The target was the lysozyme inhibitor LprI-like N-terminal domain-containing protein.

Target sequence: MRRVKTMTRLLAIGGLATLMALPVSAEEEPIIKCEDAVTQSEMTLCAVQEHEAADKALNEQWPKTKKAVADWDAALDEDQRGGVDALMKAQRAWIQYRDAHCDVEGFSVRGGTLEPAIIELCLADLTRKRTAELEDLVNGFGN

Starting minibinder sequence: MKDFMSELSYVLKKFLKKYPGYKDIEFYREGGELRFFFPDVKDPKKIEEMIEEMKKIIEEYKEEVKK

Here is the predicted structure of the unmutated complex.
């Protein structure tokens, strides 16, 4: 599955000298230590990495929270249950809210170089906050 | 580890609320501090105003983090 993605920027130019002048472009996005980030491109990549890390943490927390809610449901009489269904519904609504809200936050800079950073920072922030909410459900702190 | 990313997020959100439509703001770090550049703004007085607003927001963030 690993592909050397050489962007063939100059297709079928018969001039041999022009082909020789093509720089080796960095077509894969670099992974950097974010404590070392200094440029806008590096800091924008860090926003992407923050969102990816937040998403990973959410996915790690989710089964713990779902199990905890399922255990609470199982301890209730059958006609008092519904916690797992409510949790599932809340999570689906939250995903739609997250994506739409971050689109709204990015809209004021739509089409500009700032847009990706704004969107990714928004996604990271909301995802971290959601993970904390899900963790609080497991820990018994309801806020 | 996320302090400067949290600062960047806070600053950009607050600034764009007051100055909507500045979609090509440049930002970078120098000496551990966030710096900003406004490539599409030609008026020196406007640049000065925007820099002062950025400074106020950064100070606000630093006060928020302290508690």

All structures and outcomes described here were computed by a structure prediction model, and none has been tested experimentally.

## Step 1: M5Y

The substitution M5Y, in the binder's first helix, left predicted binding essentially unchanged. The methionine had rested against target residues C46, A47 and E50, whereas the tyrosine could not be placed reliably, so the contacts did not explain this tolerance. The starting design remained the reference, the best design so far and the basis for the next substitution.

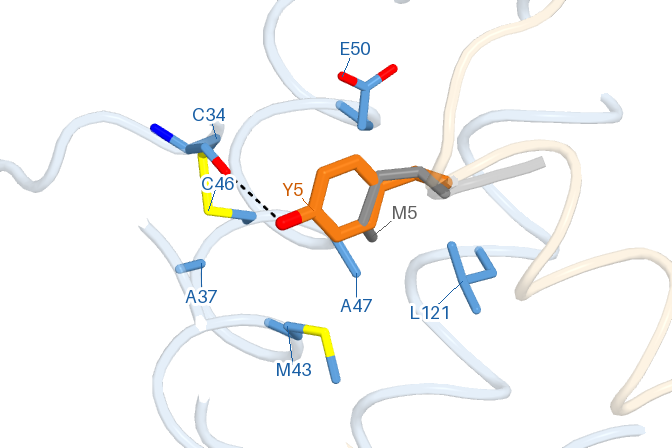
M5Y, with the old side chain in gray, the new one in orange and target residues, including C46, A47 and E50, in blue. Throughout, dashed lines are the polar contacts of just the one model drawn; the text counts only contacts that most of the models share.

## Step 2: Y28F

Y28F, in the binder's first strand, made no appreciable difference to predicted binding. Both rings only grazed target V38 and M43, suggesting that the tyrosine hydroxyl contributed little. The substitution was not kept.

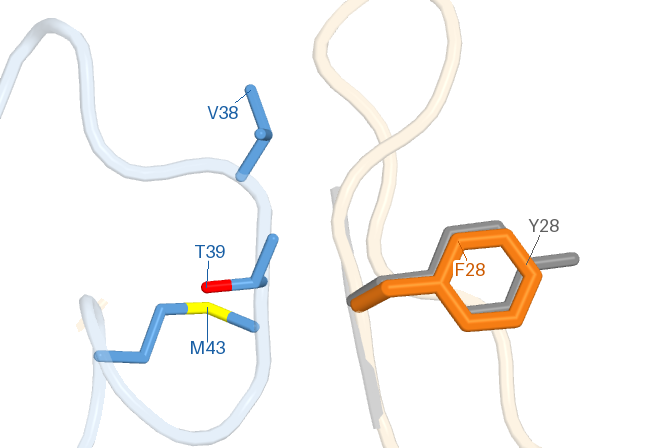
Y28F beside target V38, T39 and M43.

## Step 3: L12I

Predicted binding was weaker with L12I in the first helix, and the reference stood. The leucine had lain against target L114 and I118; the isoleucine's position was uncertain. Although similarly hydrophobic, isoleucine branches closer to the backbone, which may have suited the helix or this patch less well.

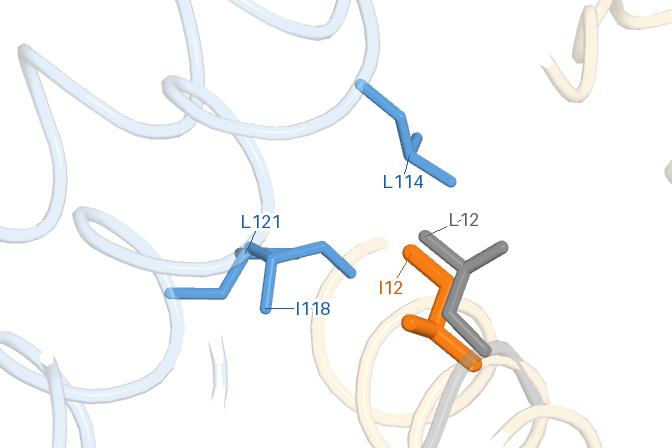
L12I with target L114, I118 and L121.

## Step 4: L16V/K23I

Changing the first helix and the following loop through L16V/K23I weakened predicted binding. Binder L16 had contacted target V109, L114 and I118, while binder K23 had met V109 and G112 and formed backbone hydrogen bonds with T113 and L114. The model gave no dependable arrangement for the variant, and the loss could not be assigned to either substitution. Both were discarded.

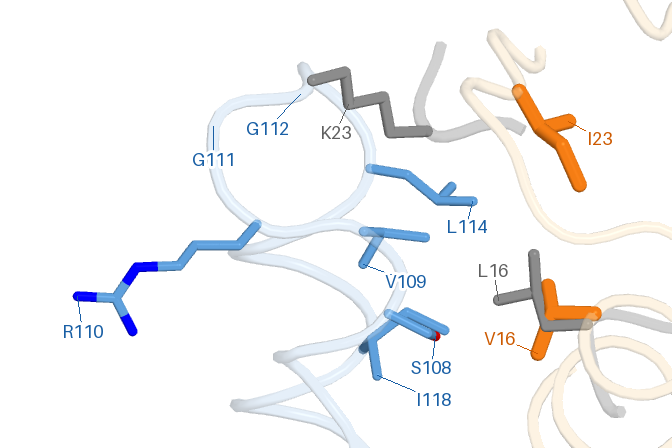
L16V/K23I overlaid on the reference pose, near target V109, G112, L114 and I118.

## Step 5: R29D

R29D, in the first strand, gave weaker predicted binding and was dropped. The arginine had hydrogen-bonded to the backbone of target E35 and A37, paired its main chain with V38 and leaned on M43. The aspartate's contacts were unresolved, but a short, acidic side chain would be unlikely to replace a long donor reaching toward backbone carbonyls.

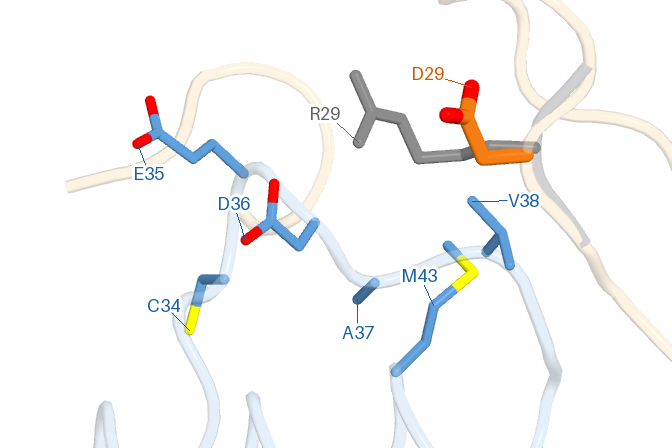
R29D with target E35, D36, A37, V38 and M43.

## Step 6: L16M/Y28L

With L16M/Y28L, in the first helix and first strand, predicted binding stayed level. Binder M16 retained target V109 and I118 but lost L114, and binder L28 skimmed V38 and M43 as the tyrosine had. Binder R29 also gained a contact with target V38. Both hydrophobic replacements appeared tolerable, although opposing effects could have cancelled. The reference was unchanged.

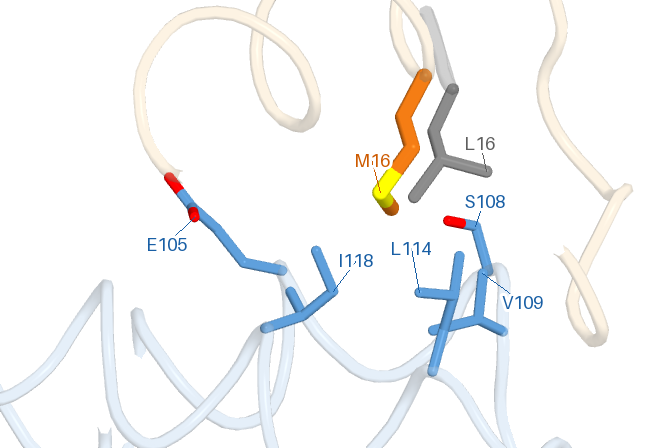
L16M near target V109, L114 and I118.

## Step 7: L16E

Predicted binding became weaker when L16E was introduced into the first helix, so leucine was retained. No trustworthy placement emerged for the glutamate. The leucine's target partners, V109, L114 and I118, were all nonpolar and probably offered a carboxylate nothing in exchange for the water it would shed.

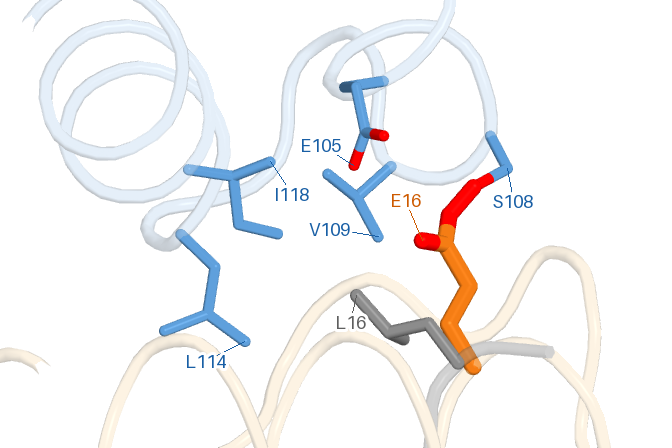
L16E with target E105, V109, L114 and I118.

## Step 8: F4W

F4W, early in the first helix, made predicted binding far stronger. The tryptophan preserved the phenylalanine's contacts with target C34 and M43, reached A37 and C46, and formed a hydrogen bond to the C34 backbone. Its larger ring and NH donor, which phenylalanine lacks, plausibly accounted for the gain.

Elsewhere, binder F27 gained target A117, while binder M5, L12 and L34 lost contact with target A47, I118 and M43, respectively. This variant became the reference.

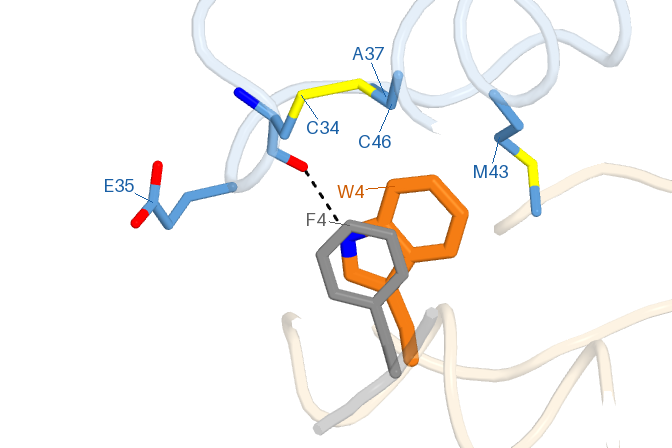
F4W among target C34, A37, M43 and C46.

## Step 9: S9D/D24P

The pair S9D/D24P, in the first helix and the loop after it, produced far weaker predicted binding and was rejected. Binder S9 had touched target L121, and binder D24 had hydrogen-bonded to the backbone of target T113. Neither new residue could be located with confidence. Charge beside a leucine, a constrained loop, or both could have been responsible.

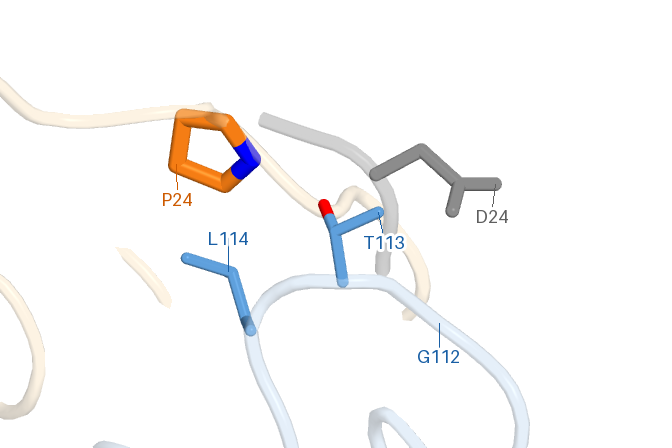
D24P superimposed on the reference pose, with target G112, T113 and L114.

## Step 10: S9D/D24Y

At the same positions, S9D/D24Y weakened predicted binding. Binder D9 still touched target L121, but Y24 exchanged the hydrogen bond to target T113 for packing against G112. New interactions, from binder M1 to target R128 and from binder K23 to the target R110 backbone, evidently did not compensate. The lost bond may have mattered, though its effect was inseparable from that of S9D. Neither substitution was kept.

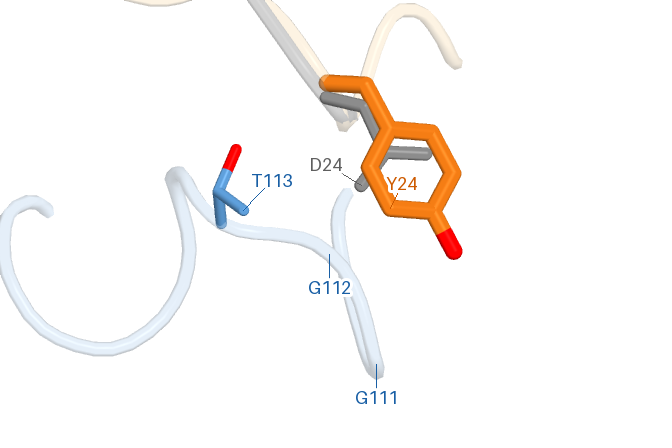
D24Y beside target G111, G112 and T113.

## Step 11: F27V

Predicted binding was weaker for F27V in the first strand, and phenylalanine stayed. The valine maintained the backbone hydrogen bond to target Q40 and contacts with Q40, M43 and L114, but fell short of A117. Binder W4, L16 and K23 also lost packing against target C34, L114 and G112, respectively, although binder L12 regained I118. The aromatic ring may therefore have helped seat the wider interface.

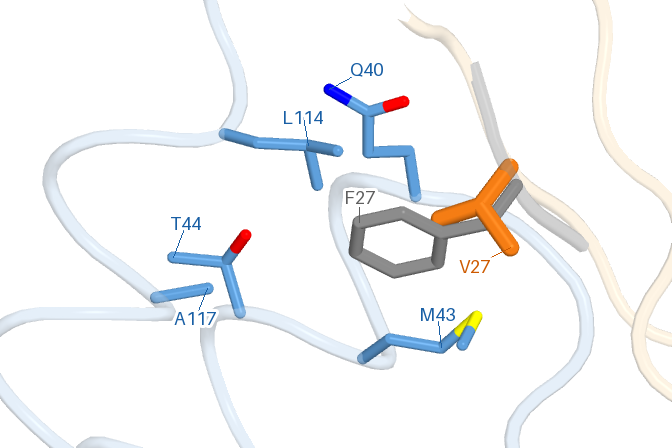
F27V with target Q40, M43, L114 and A117.

## Step 12: W4S/R29S

W4S/R29S, in the first helix and first strand, left predicted binding much weaker and was set aside. Both original side chains had contacted target M43 and bonded to the nearby backbone, the tryptophan at C34 and the arginine at E35 and A37. The serines, whose placement was uncertain, were probably too small for these roles, but their separate costs were unknown.

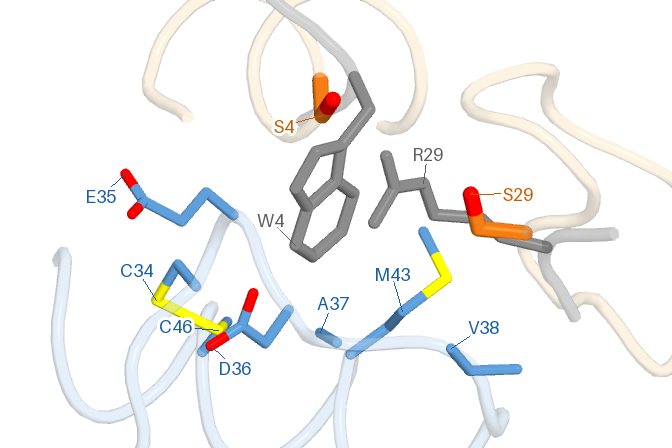
W4S/R29S with target C34, E35, A37, M43 and C46.

## Step 13: D24P

On its own, the loop substitution D24P made predicted binding far weaker. The model no longer settled on a clear arrangement where the aspartate had bonded to target T113. Proline lacks a backbone NH and restricts the main chain, so it may have distorted this loop. It was not adopted, and the result showed that a large loss like that in step 9 did not require S9D.

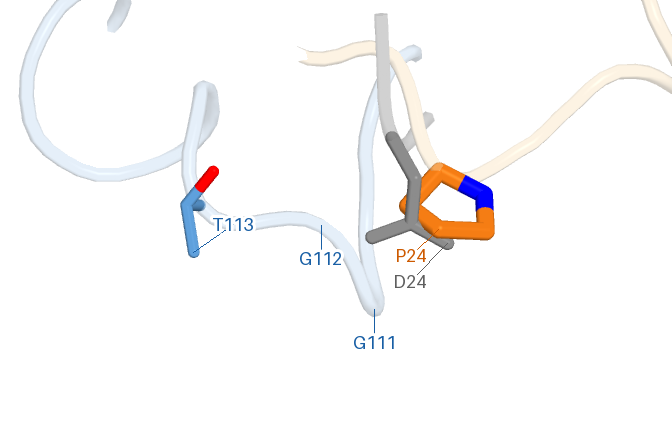
D24P next to target G111, G112 and T113.

## Step 14: M5I/F27R

Much weaker predicted binding followed M5I/F27R, in the first helix and first strand, and the reference held. Binder M5 had contacted target C46, E50 and L121, and binder F27 had covered Q40, M43, L114 and A117. The new contacts could not be established. Placing a charge on the largely nonpolar surface beneath F27 was a plausible cause, although M5I may have contributed.

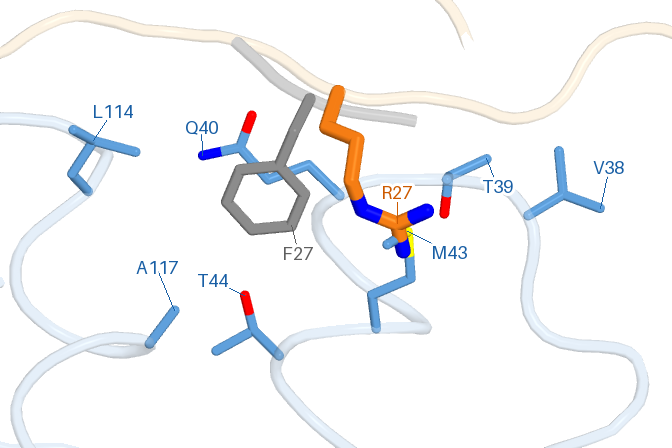
F27R laid onto the reference pose, with target Q40, M43, L114 and A117.

## Step 15: Y22F

Y22F, in the loop after the first helix, weakened predicted binding and was not retained. Either ring made only marginal contact with target V109 and L114, so the interface did not explain the loss.

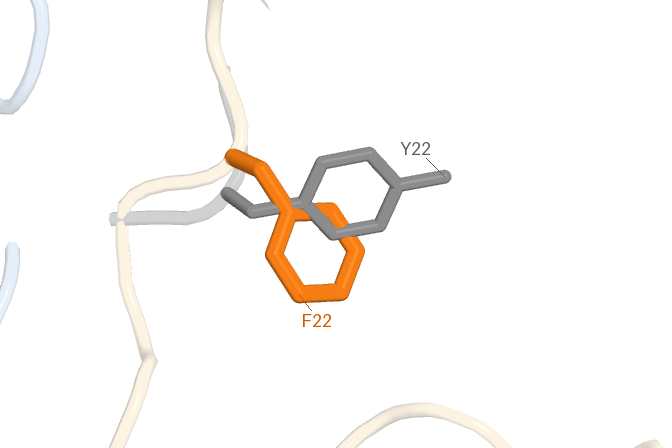
Y22F in the binder, with no target residue near enough to be drawn.

## Step 16: D24N

Predicted binding was stronger with the loop substitution D24N. Like the aspartate, the asparagine hydrogen-bonded to the backbone of target T113, and binder L12 recovered its contact with target I118. A neutral amide may have been easier to accommodate against the target backbone than a carboxylate of similar size, though the nearly identical contacts left this uncertain. D24N joined F4W in the reference.

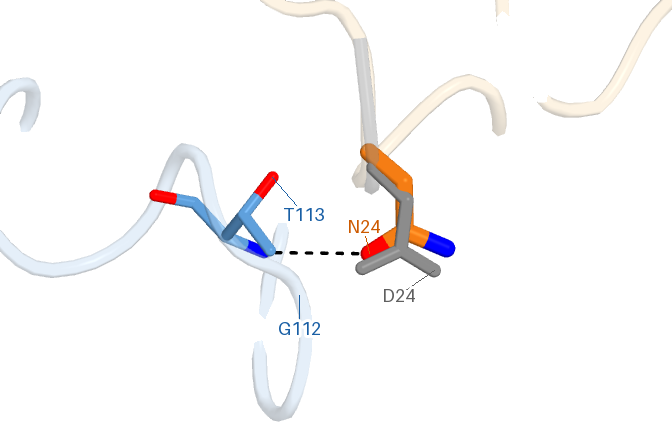
D24N beside target G112 and T113.

## Step 17: F27W/R29W

F27W/R29W, both in the first strand, resulted in far weaker predicted binding and was discarded. Neither tryptophan had a well-defined position. The larger ring might have crowded the site between target Q40, M43, L114 and A117, or the arginine's bonds to target E35 and A37 might have been missed; this variant could not distinguish the two.

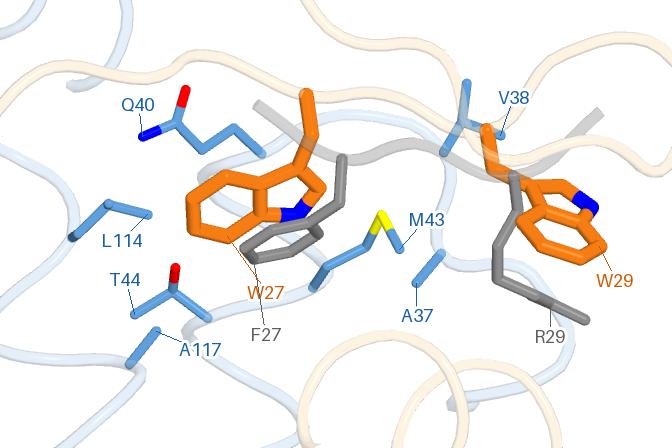
F27W/R29W with target A37, V38, Q40, M43 and L114.

## Step 18: K2P/E59K

Combining K2P/E59K, at the binder's N-terminus and in its second helix, strengthened predicted binding. The proline touched target C34 as the lysine had, position 59 made no persistent target contact before or after, and binder M5 regained target A47. Proline may have ordered the start of the first helix, or the charge reversal may have acted indirectly, but neither was tested alone. Both entered the reference.

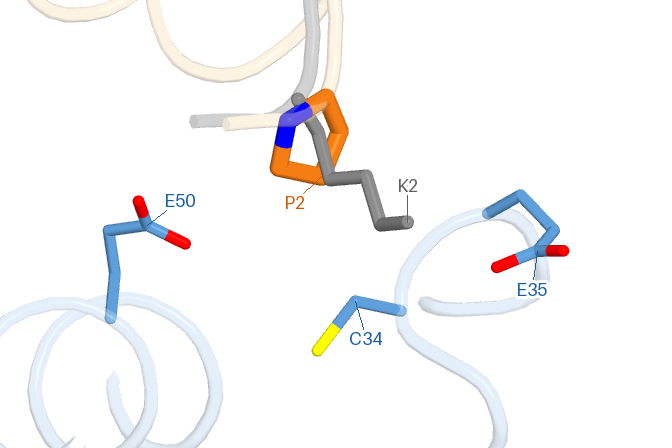
K2P near target C34, E35 and E50.

## Step 19: Y28M

Predicted binding was about the same with Y28M in the first strand. The methionine settled against target V38, whereas the tyrosine had only brushed V38 and M43. This closer contact brought no evident benefit, and tyrosine was kept.

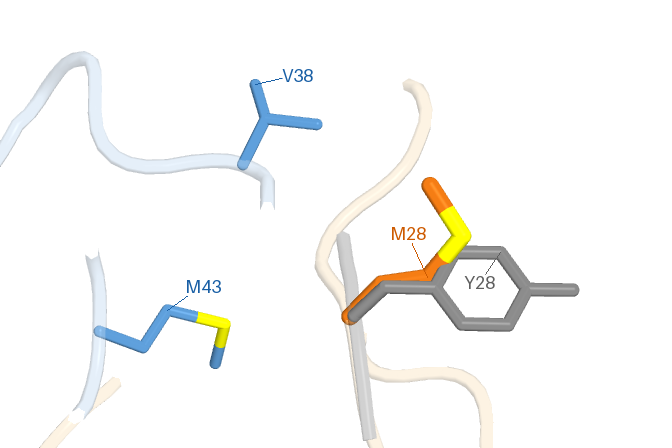
Y28M with target V38 and M43.

## The final design and the target's preferences

The best design carried K2P/F4W/D24N/E59K. Its predicted binding was far stronger than that of the starting design, and its interface was modelled with confidence.

Final sequence: MPDWMSELSYVLKKFLKKYPGYKNIEFYREGGELRFFFPDVKDPKKIEEMIEEMKKIIKEYKEEVKK

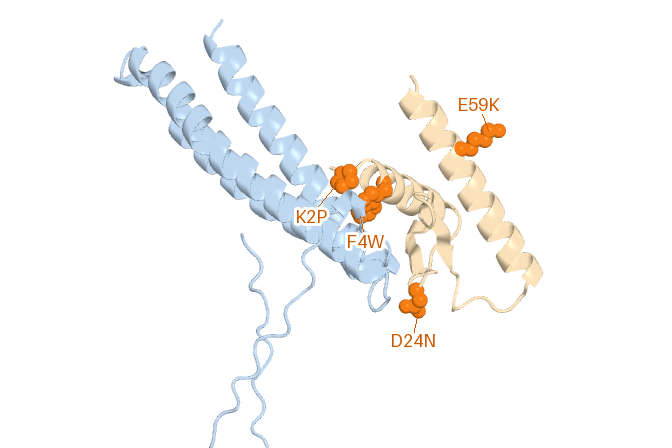
The final complex, with the target in pale blue, the binder in pale orange and side chains that differ from the start as orange spheres.

The predictions favored a binder that covered the target's hydrophobic surfaces around M43 and L114 while hydrogen-bonding to the adjacent backbone. Tryptophan at binder position 4 did both and gave the clearest single gain. In the first strand, phenylalanine was preferred at 27, spanning target M43, L114 and A117, and arginine at 29, reaching the backbone of E35 and A37. The binder's first helix was well served by leucine at 12 and a nonpolar residue at 16, either leucine or possibly methionine. Its loop met the target's T113 and L114 through the main chain of K23, with asparagine the best residue tried at 24. Binder position 28 was permissive, while P2 and K59 were supported only as a pair.

The predictions argued against acidic residues at binder positions 16 and 29, proline at 24, valine at 27, and even the conservative L12I and Y22F. Shrinking positions 4 and 29 together, placing tryptophan at both 27 and 29, or pairing arginine at 27 with isoleucine at 5 was strongly disfavored.